Q: How does an antibody grip a largely helical patch where greasy methionine, leucine and tryptophan side chains lie among acids and a glutamine? The target is a HEPN domain-containing protein from Prevotellaceae.

Target sequence: MGLTNDERSSLVELRLEKAKRFIAEAEQMLSMGLWDLAANRFYYSCFHAAQALLIHYGLSAHTHAGTLGVFGMNFVKTGKIDKELGAFFSRMEQLRMKADYNCEYDVSNSDVENMLQPAHDFLNSIIKLIKEKQ

Starting antibody Fv: VH: EVQLVQSGAEVKKPGSSVKVSCKASGGIFSFFVISWVRQAPGQGLEWMGVIFLIFGGTDYAQKFQGRVTITADESTSTAYMELSSLRSEDTAVYYCARYGPFNGPDPGIYWGQGTLVTVSS VL: NFMLTQPHSVSESPGKTVTISCTRSSGDIKRDYVQWYQQRPGSAPTTVIYRNSKRQSGVPDRFSGSIDSSSNSASLTISGLKTEDEADYYCQSTDFSTVLVVFGGGTKLTVL

Computed backbone of the complex, before any changes:
């Protein structure tokens, strides 16, 4: 038994709200030079936006890697999301993994600053797709 | 115009608390990050903590953990720093500093005028 | 944790150039942006340089900031020294993985 249209729309909107909030948090962390924390927030913005899109299309994934895979197969390979934005999401997930497992971290402060525009573009591209499916 | 205006000087007894205010103007308050820094007489600058106004999160220097509380009131565009269990070594000038939006018209860091807190018996 | 070390004092004549160093004890200086603050006697600090090399609005272009990875240090350079430049100067950085703000001990600049 799946979600009703109203339940689906409510979950989608909750995820998009979280995605917007995480970008705003990342911007404040950038203003203080907290690159690791900002990169974390950019990733979680992308993750929640991707989850919103999956929910909207009746798709599901239960892990970070699973979300990236389902998103890539259904939206990036099909051309619904620009391949450069798909690559951005994949890179953000890789950085999250390195930080979580205490691996060598080679991202510069300028690399994280350059995540701001792609994070907005990723979210806006997803919002546009969700509005089109209505 | 960016301005940070702090509350006036205070004289406090040991064991009491002080709450210093910092009114920030010149933009949208929730976009700011407010840091608190103090300077004992003849000494350098010492960081106390920060508040991220977009979500209300705080972080404190370990030295002040448990004694400092940083809050904000968006309706008055004012941040507060409260330091409890005051000792004579807490005598210092207390400053607020504002980090501007990362991408915005007034980037960089702006300082309040300072608030002298004197702790004596 | 890391420390930022500055010389206690520096002096130079009006019209000359001075450089104030800020050396980081551990970790790479270029990973965490360095800020520079000026504090005249009896006054609040003001920002001169933020994000390594960007001048705060209203700061003259004779003030500049730079990073040297080989010495693991930052530098504040003041050319064309004026008597009004006489102040204490502090460097500051923040650990990018934690919210740990570190100040240097300060440098007293005397303009003779």
């Amino acid at each position: 038994m799946g979600l009703t249209n109203d339940e689906r729309s409510s979950l989608v909107e909750l995820r998009l709200e979280k995605a917007k909030r995480f970008i705003a948090e990342a911007e404040q962390m950038l203003s203080m030079g907290l690159w690791d924390l900002a990169a974390n927030r950019f990733y979680y913005s992308c993750f929640h936006a991707a989850q919103a899109l999956l929910i909207h299309y009746g798709l599901s994934a239960h892990t970070h890697a699973g979300t990236l895979g389902v998103f890539g197969m259904n939206f990036v390979k099909t051309g619904k999301i620009d391949k450069e934005l798909g690559a951005f999401f994949s890179r953000m997930e890789q950085l999250r993994m390195k930080a979580d497992y205490n691996c060598e971290y080679d991202v510069s402060n300028s690399d994280v600053e350059n995540m701001l525009q792609p994070a907005h573009d990723f979210l806006n591209s997803i919002i546009k797709l969700i509005k089109e499916k209505q | 115009e960016v301005q940070l205006v702090q509350s006036g000087a205070e004289v406090k007894k040991p064991g009491s608390s002080v709450k210093v205010s910092c009114k920030a103007s010149g933009g949208i308050f929730s976009f700011f990050v407010i840091s608190w820094v103090r300077q004992a007489p003849g000494q350098g600058l010492e960081w106390m903590g920060v508040i991220f106004l977009i979500f209300g999160g705080t972080d404190y220097a370990q030295k002040f953990q448990g004694r400092v509380t940083i809050t904000a009131d968006e309706s008055t565009s004012t941040a507060y720093m409260e330091l409890s269990s005051l000792r004579s070594e807490d005598t210092a000038v207390y400053y607020c500093a504002r980090y501007g939006p990362f991408n915005g018209p007034d980037p960089g860091i702006y300082w309040g005028q300072g608030t002298l807190v004197t702790v004596s018996s | 944790n890391f420390m930022l070390t500055q010389p206690h004092s520096v002096s130079e004549s009006p019209g000359k150039t001075v450089t104030i160093s800020c050396t980081r004890s551990s970790g790479d200086i270029k990973r965490d942006y360095v800020q520079w603050y000026q504090q005249r006697p009896g006054s609040a600090p003001t920002t001169v340089i933020y994000r390594n090399s960007k001048r705060q609005s209203g700061v003259p272009d004779r003030f500049s900031g730079s990073i040297d990875s080989s010495s693991n240090s930052a530098s504040l350079t003041i050319s064309g020294l004026k008597t009004e430049d006489e102040a204490d100067y502090y460097c500051q950085s923040t650990d990018f993985s934690t919210v740990l703000v570190v100040f240097g001990g300060g440098t007293k600049l005397t303009v003779l």

A: It has to cover the nonpolar surface while giving polar groups partners to replace the water they lose. Every structure here is predicted, and every change in binding is a model's assessment of those structures, with nothing measured. Antibody residues carry VH or VL, target residues have no prefix, and numbering is sequential along each chain.

Q: What does VH V33F do?

A: VH V33, in CDR-H1, rests against Q28. The design comes out far behind in the prediction and has no reliable placement on the target. A phenyl ring may be too bulky here. The start remains the working design.

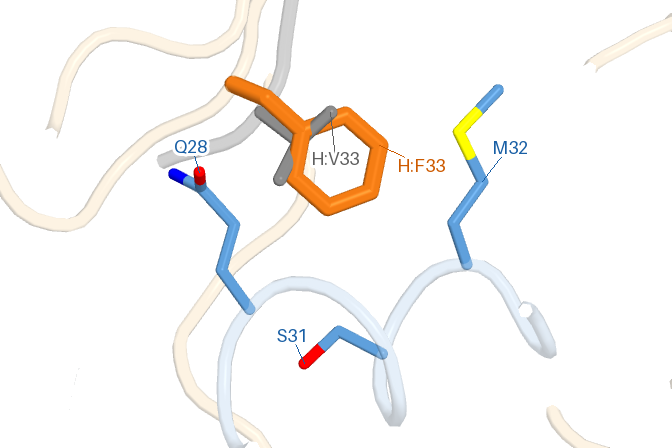
VH V33F near Q28, S31 and M32, with the old side chain gray, the new one orange and target residues blue. These views use one predicted model apiece and draw its polar contacts as dashes; a bond that most other predictions lack is treated as absent in the text.

Q: And VH V33T + VL R31S + VL F96T + VL V101S?

A: Besides the Q28 contact, this alters VL R31, which hydrogen-bonds to W35, Y105 and V107, and VL F96, which lies against W35, D36 and Y105. VL V101 grazes M32. The combination falls far behind, its position uncertain. Smaller polar side chains probably sacrifice packing, but no single mutation can be blamed.

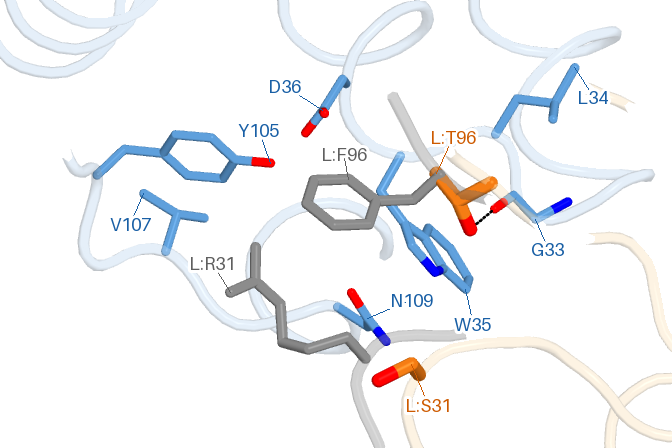
VL F96T + VL R31S near W35, D36, Y105 and V107.

Q: What about VH I54V?

A: VH I54, in CDR-H2, touches A24, E25 and Q28, with a backbone hydrogen bond to Q28. The prediction comes out about level, so isoleucine stays. Valine keeps those contacts, suggesting the extra carbon matters little, and VH N103 gains a backbone hydrogen bond to E27.

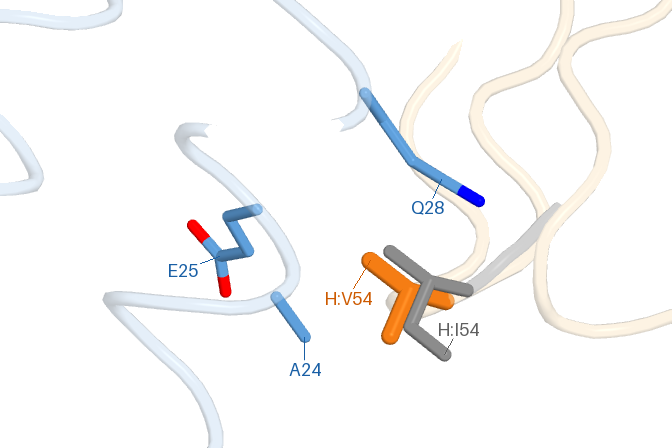
VH I54V beside A24, E25 and Q28.

Q: How does VH F55I + VH G100A fare?

A: VH F55 covers E25 and M29, while VH G100, in CDR-H3, brushes S31. This pair comes out behind. With no dependable pose, lost aromatic contact and crowding at the glycine both remain possible causes.

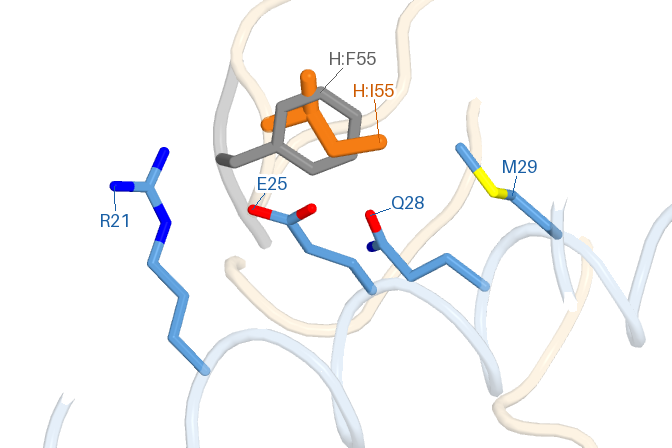
VH F55I near R21, E25, Q28 and M29.

Q: And VH V33I + VH F102M + VL Y33F + VL S97T?

A: VH V33 meets Q28, and VH F102 meets L30, S31 and E113. VL Y33 contacts W35 and N109 and hydrogen-bonds to E113, while VL S97 touches D36. The prediction puts this design far behind and cannot place it confidently. Losing the tyrosine hydroxyl that binds E113 is one plausible contributor.

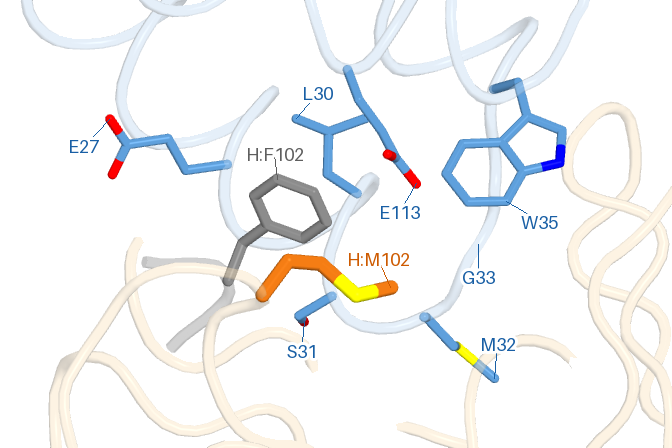
VH F102M, overlaid on the earlier design's pose, near L30, S31 and E113.

Q: What happens with VH S30H + VL F96R?

A: VH S30 has a backbone hydrogen bond to Q28. VL F96, in CDR-L3, lies against W35, D36 and Y105 and pairs its backbone with that of D36. The pair comes out ahead and becomes the working design.

VL R96 still contacts W35 and D36, forms a salt bridge with D36, and bonds backbone to backbone with D36 and L37. VL S97 gains a hydrogen bond to D36. VH H30 only grazes Q28, and some contacts with M29, S31 and Y105 disappear elsewhere. Pairing a positive charge with the acid likely helps, though neither mutation is tested alone.

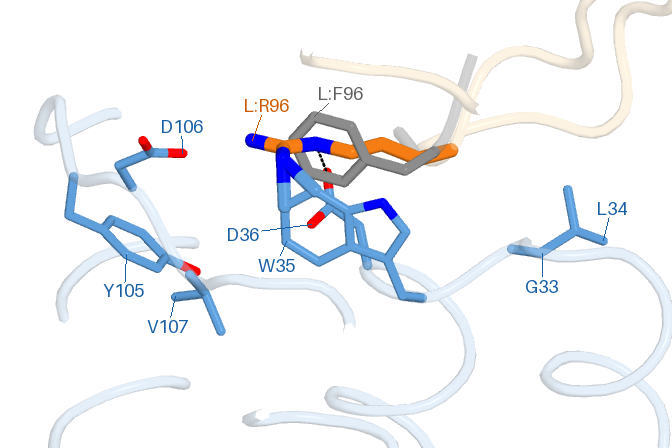
VL F96R near W35, D36, Y105 and D106.

Q: From there, what about VH F52L + VH G100N?

A: VH F52 spans Q28, M32 and L34, and VH G100 lies at the edge of S31. The result is far behind the working design, with no trustworthy pose. Leucine may cover the nonpolar patch less well, or asparagine may not fit the loop.

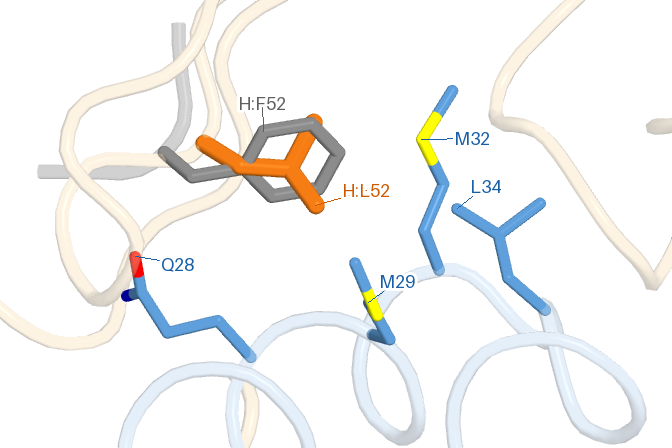
VH F52L, overlaid on the earlier design's pose, near Q28, M32 and L34.

Q: And VH L53N + VH G100D?

A: VH L53 makes a backbone hydrogen bond to Q28, and the glycine again just reaches S31. This design lands far behind, and its placement is unresolved. Either mutation could disturb a loop's shape.

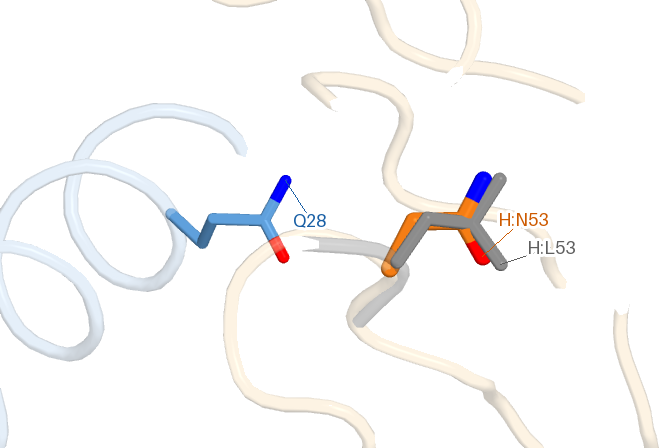
VH L53N, overlaid on the earlier design's pose, beside Q28.

Q: What does VH I54A do?

A: VH I54 now touches A24 and Q28. Alanine comes out ahead in the prediction and is carried forward. It keeps the packing and backbone hydrogen bond with Q28 but gives up A24. Given the level result for valine, bulk seems unnecessary here, although the contacts do not explain the gain.

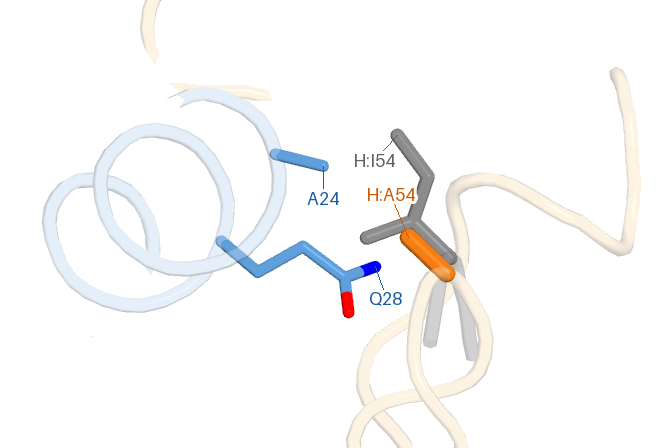
VH I54A beside A24 and Q28.

Q: How about VH F31T + VH F102G?

A: VH F31 has a backbone hydrogen bond to Q28, and VH F102 leans on L30 and E113. The pair comes out behind. Threonine preserves the bond, whereas glycine merely skims S31, so losing the CDR-H3 ring is the likelier cause.

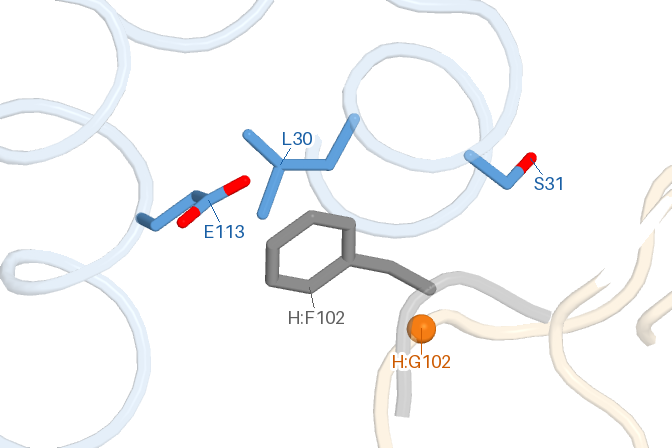
VH F102G near L30, S31 and E113.

Q: And VL R96W + VL V101L?

A: In the current model, VL R96 contacts L34 and W35, forms salt bridges with D36 and D106, and hydrogen-bonds to N109 and the V107 backbone. VL V101 grazes M32. The prediction leaves this design far behind.

Tryptophan retains only L34, and leucine still hardly reaches M32. Elsewhere, contacts appear with M29, W35 and L116, while CDR-H2 loses some with Q28 and M32. A neutral ring probably cannot replace arginine's polar network, though the leucine may contribute too.

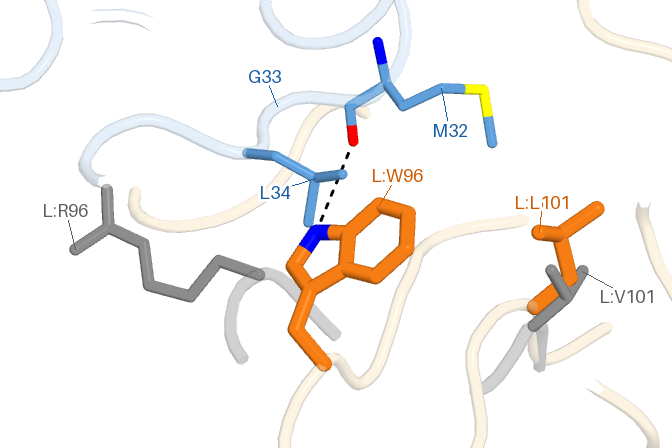
VL R96W + VL V101L near M32, G33 and L34, with the old binder overlaid on the new pose.

Q: What about VH Y99M?

A: VH Y99, in CDR-H3, sits against M32. This mutation alone comes out far behind. Methionine still meets M32, but VL R96 loses its packing against D36, VL S97 its hydrogen bond to D36, and VH L53 its bond to Q28. Other contacts form with Q28 and M29. The tyrosine may help hold both chains in position on the target.

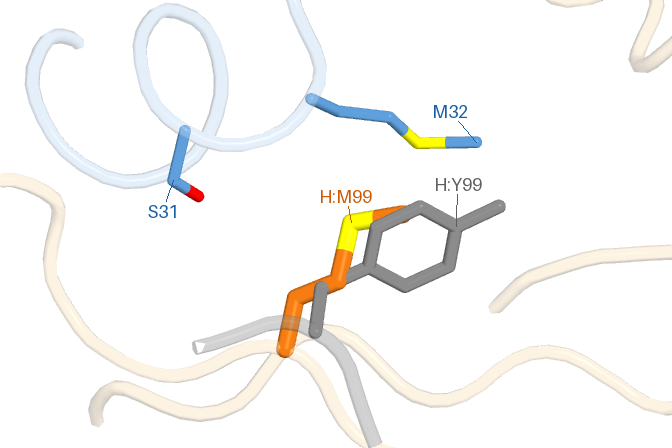
VH Y99M beside S31 and M32.

Q: How does VH G100N + VL S97D fare?

A: VH G100 brushes S31, and VL S97 hydrogen-bonds to D36. The design falls far behind, without a credible pose. An aspartate beside D36 would be expected to repel it, but the glycine mutation could also be responsible.

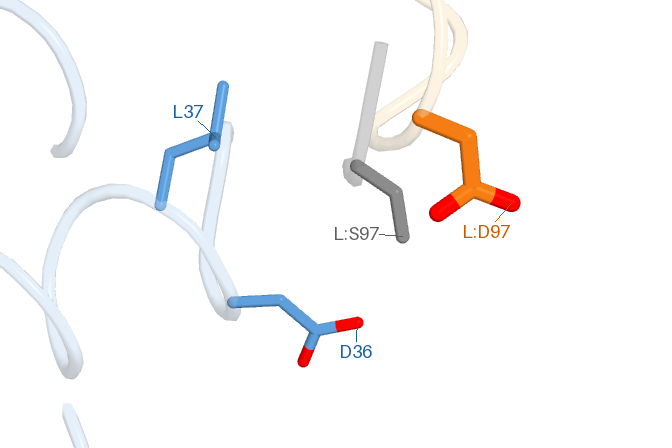
VL S97D beside D36 and L37.

Q: And VH F31K + VH F32L + VL D95H + VL T98I?

A: Both phenylalanines make backbone hydrogen bonds to Q28. VL D95 grazes L34, and VL T98 has no consistent target contact. This set comes out ahead and becomes the working design.

The Q28 bonds persist, VL H95 lightly touches G33 and L34, and VL I98 just reaches L34. VH F102 gains packing and a backbone hydrogen bond with S31, and VL R31 gains a backbone bond to W35. The benefit may come from loops settling differently, with no one mutation shown to cause it.

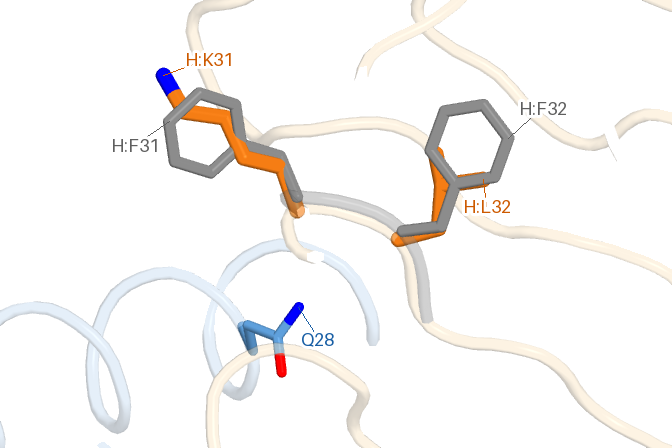
VH F31K + VH F32L beside Q28.

Q: What does VH H30S + VL I98K do?

A: VH H30 skims Q28, and VL I98 skims L34. The prediction is about level, so the working design stands. Serine likewise skims Q28, and lysine brushes L34 and L37, suggesting both positions are peripheral.

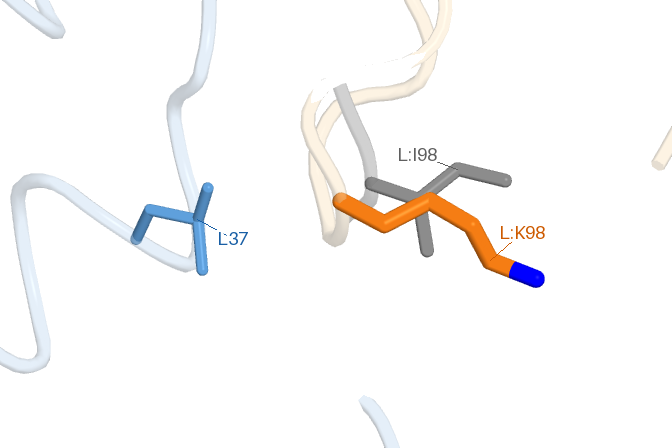
VL I98K beside L37.

Q: Which design is best overall?

A: The one carrying VH S30H + VH F31K + VH F32L + VH I54A + VL D95H + VL F96R + VL T98I. It comes out far ahead of the start, with a confidently predicted interface.

Its sequence: VH: EVQLVQSGAEVKKPGSSVKVSCKASGGIFHKLVISWVRQAPGQGLEWMGVIFLAFGGTDYAQKFQGRVTITADESTSTAYMELSSLRSEDTAVYYCARYGPFNGPDPGIYWGQGTLVTVSS VL: NFMLTQPHSVSESPGKTVTISCTRSSGDIKRDYVQWYQQRPGSAPTTVIYRNSKRQSGVPDRFSGSIDSSSNSASLTISGLKTEDEADYYCQSTHRSIVLVVFGGGTKLTVL

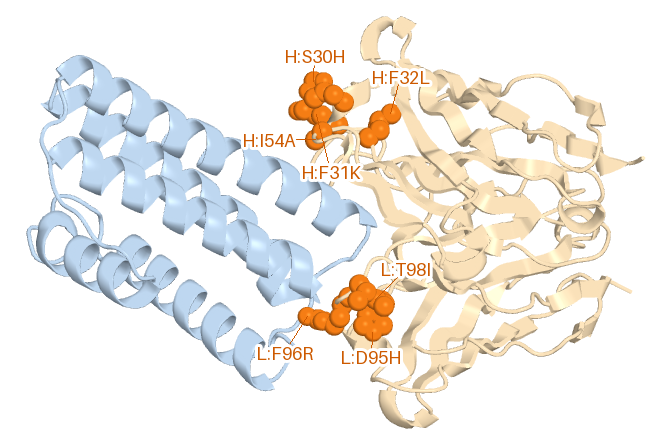
The final complex, with the target pale blue, the binder pale orange and side chains that differ from the start as orange spheres.

Q: So what does this target want from a binder?

A: The predictions favor surrounding Q28 with backbone hydrogen bonds involving VH positions 31, 32, 53 and 54, with a small alanine at VH 54 and valine over phenylalanine at VH 33. Aromatic VH F52, VH Y99 and VH F102 cover the stretch from L30 to L34, with the clearest evidence for the tyrosine. At the acidic edge, they favor VL R96 and VL S97 as partners for D36, while VL Y33 bonds to E113 and VL R31 to the target backbone.

They disfavor stripping those rings, replacing VL R96 with a neutral ring, or placing an acid beside D36, although most of that evidence comes from combined mutations. Keeping VH G100 also looks prudent: it makes a backbone hydrogen bond to S31 in the final model, and every design replacing it comes out behind, though none replaces it alone.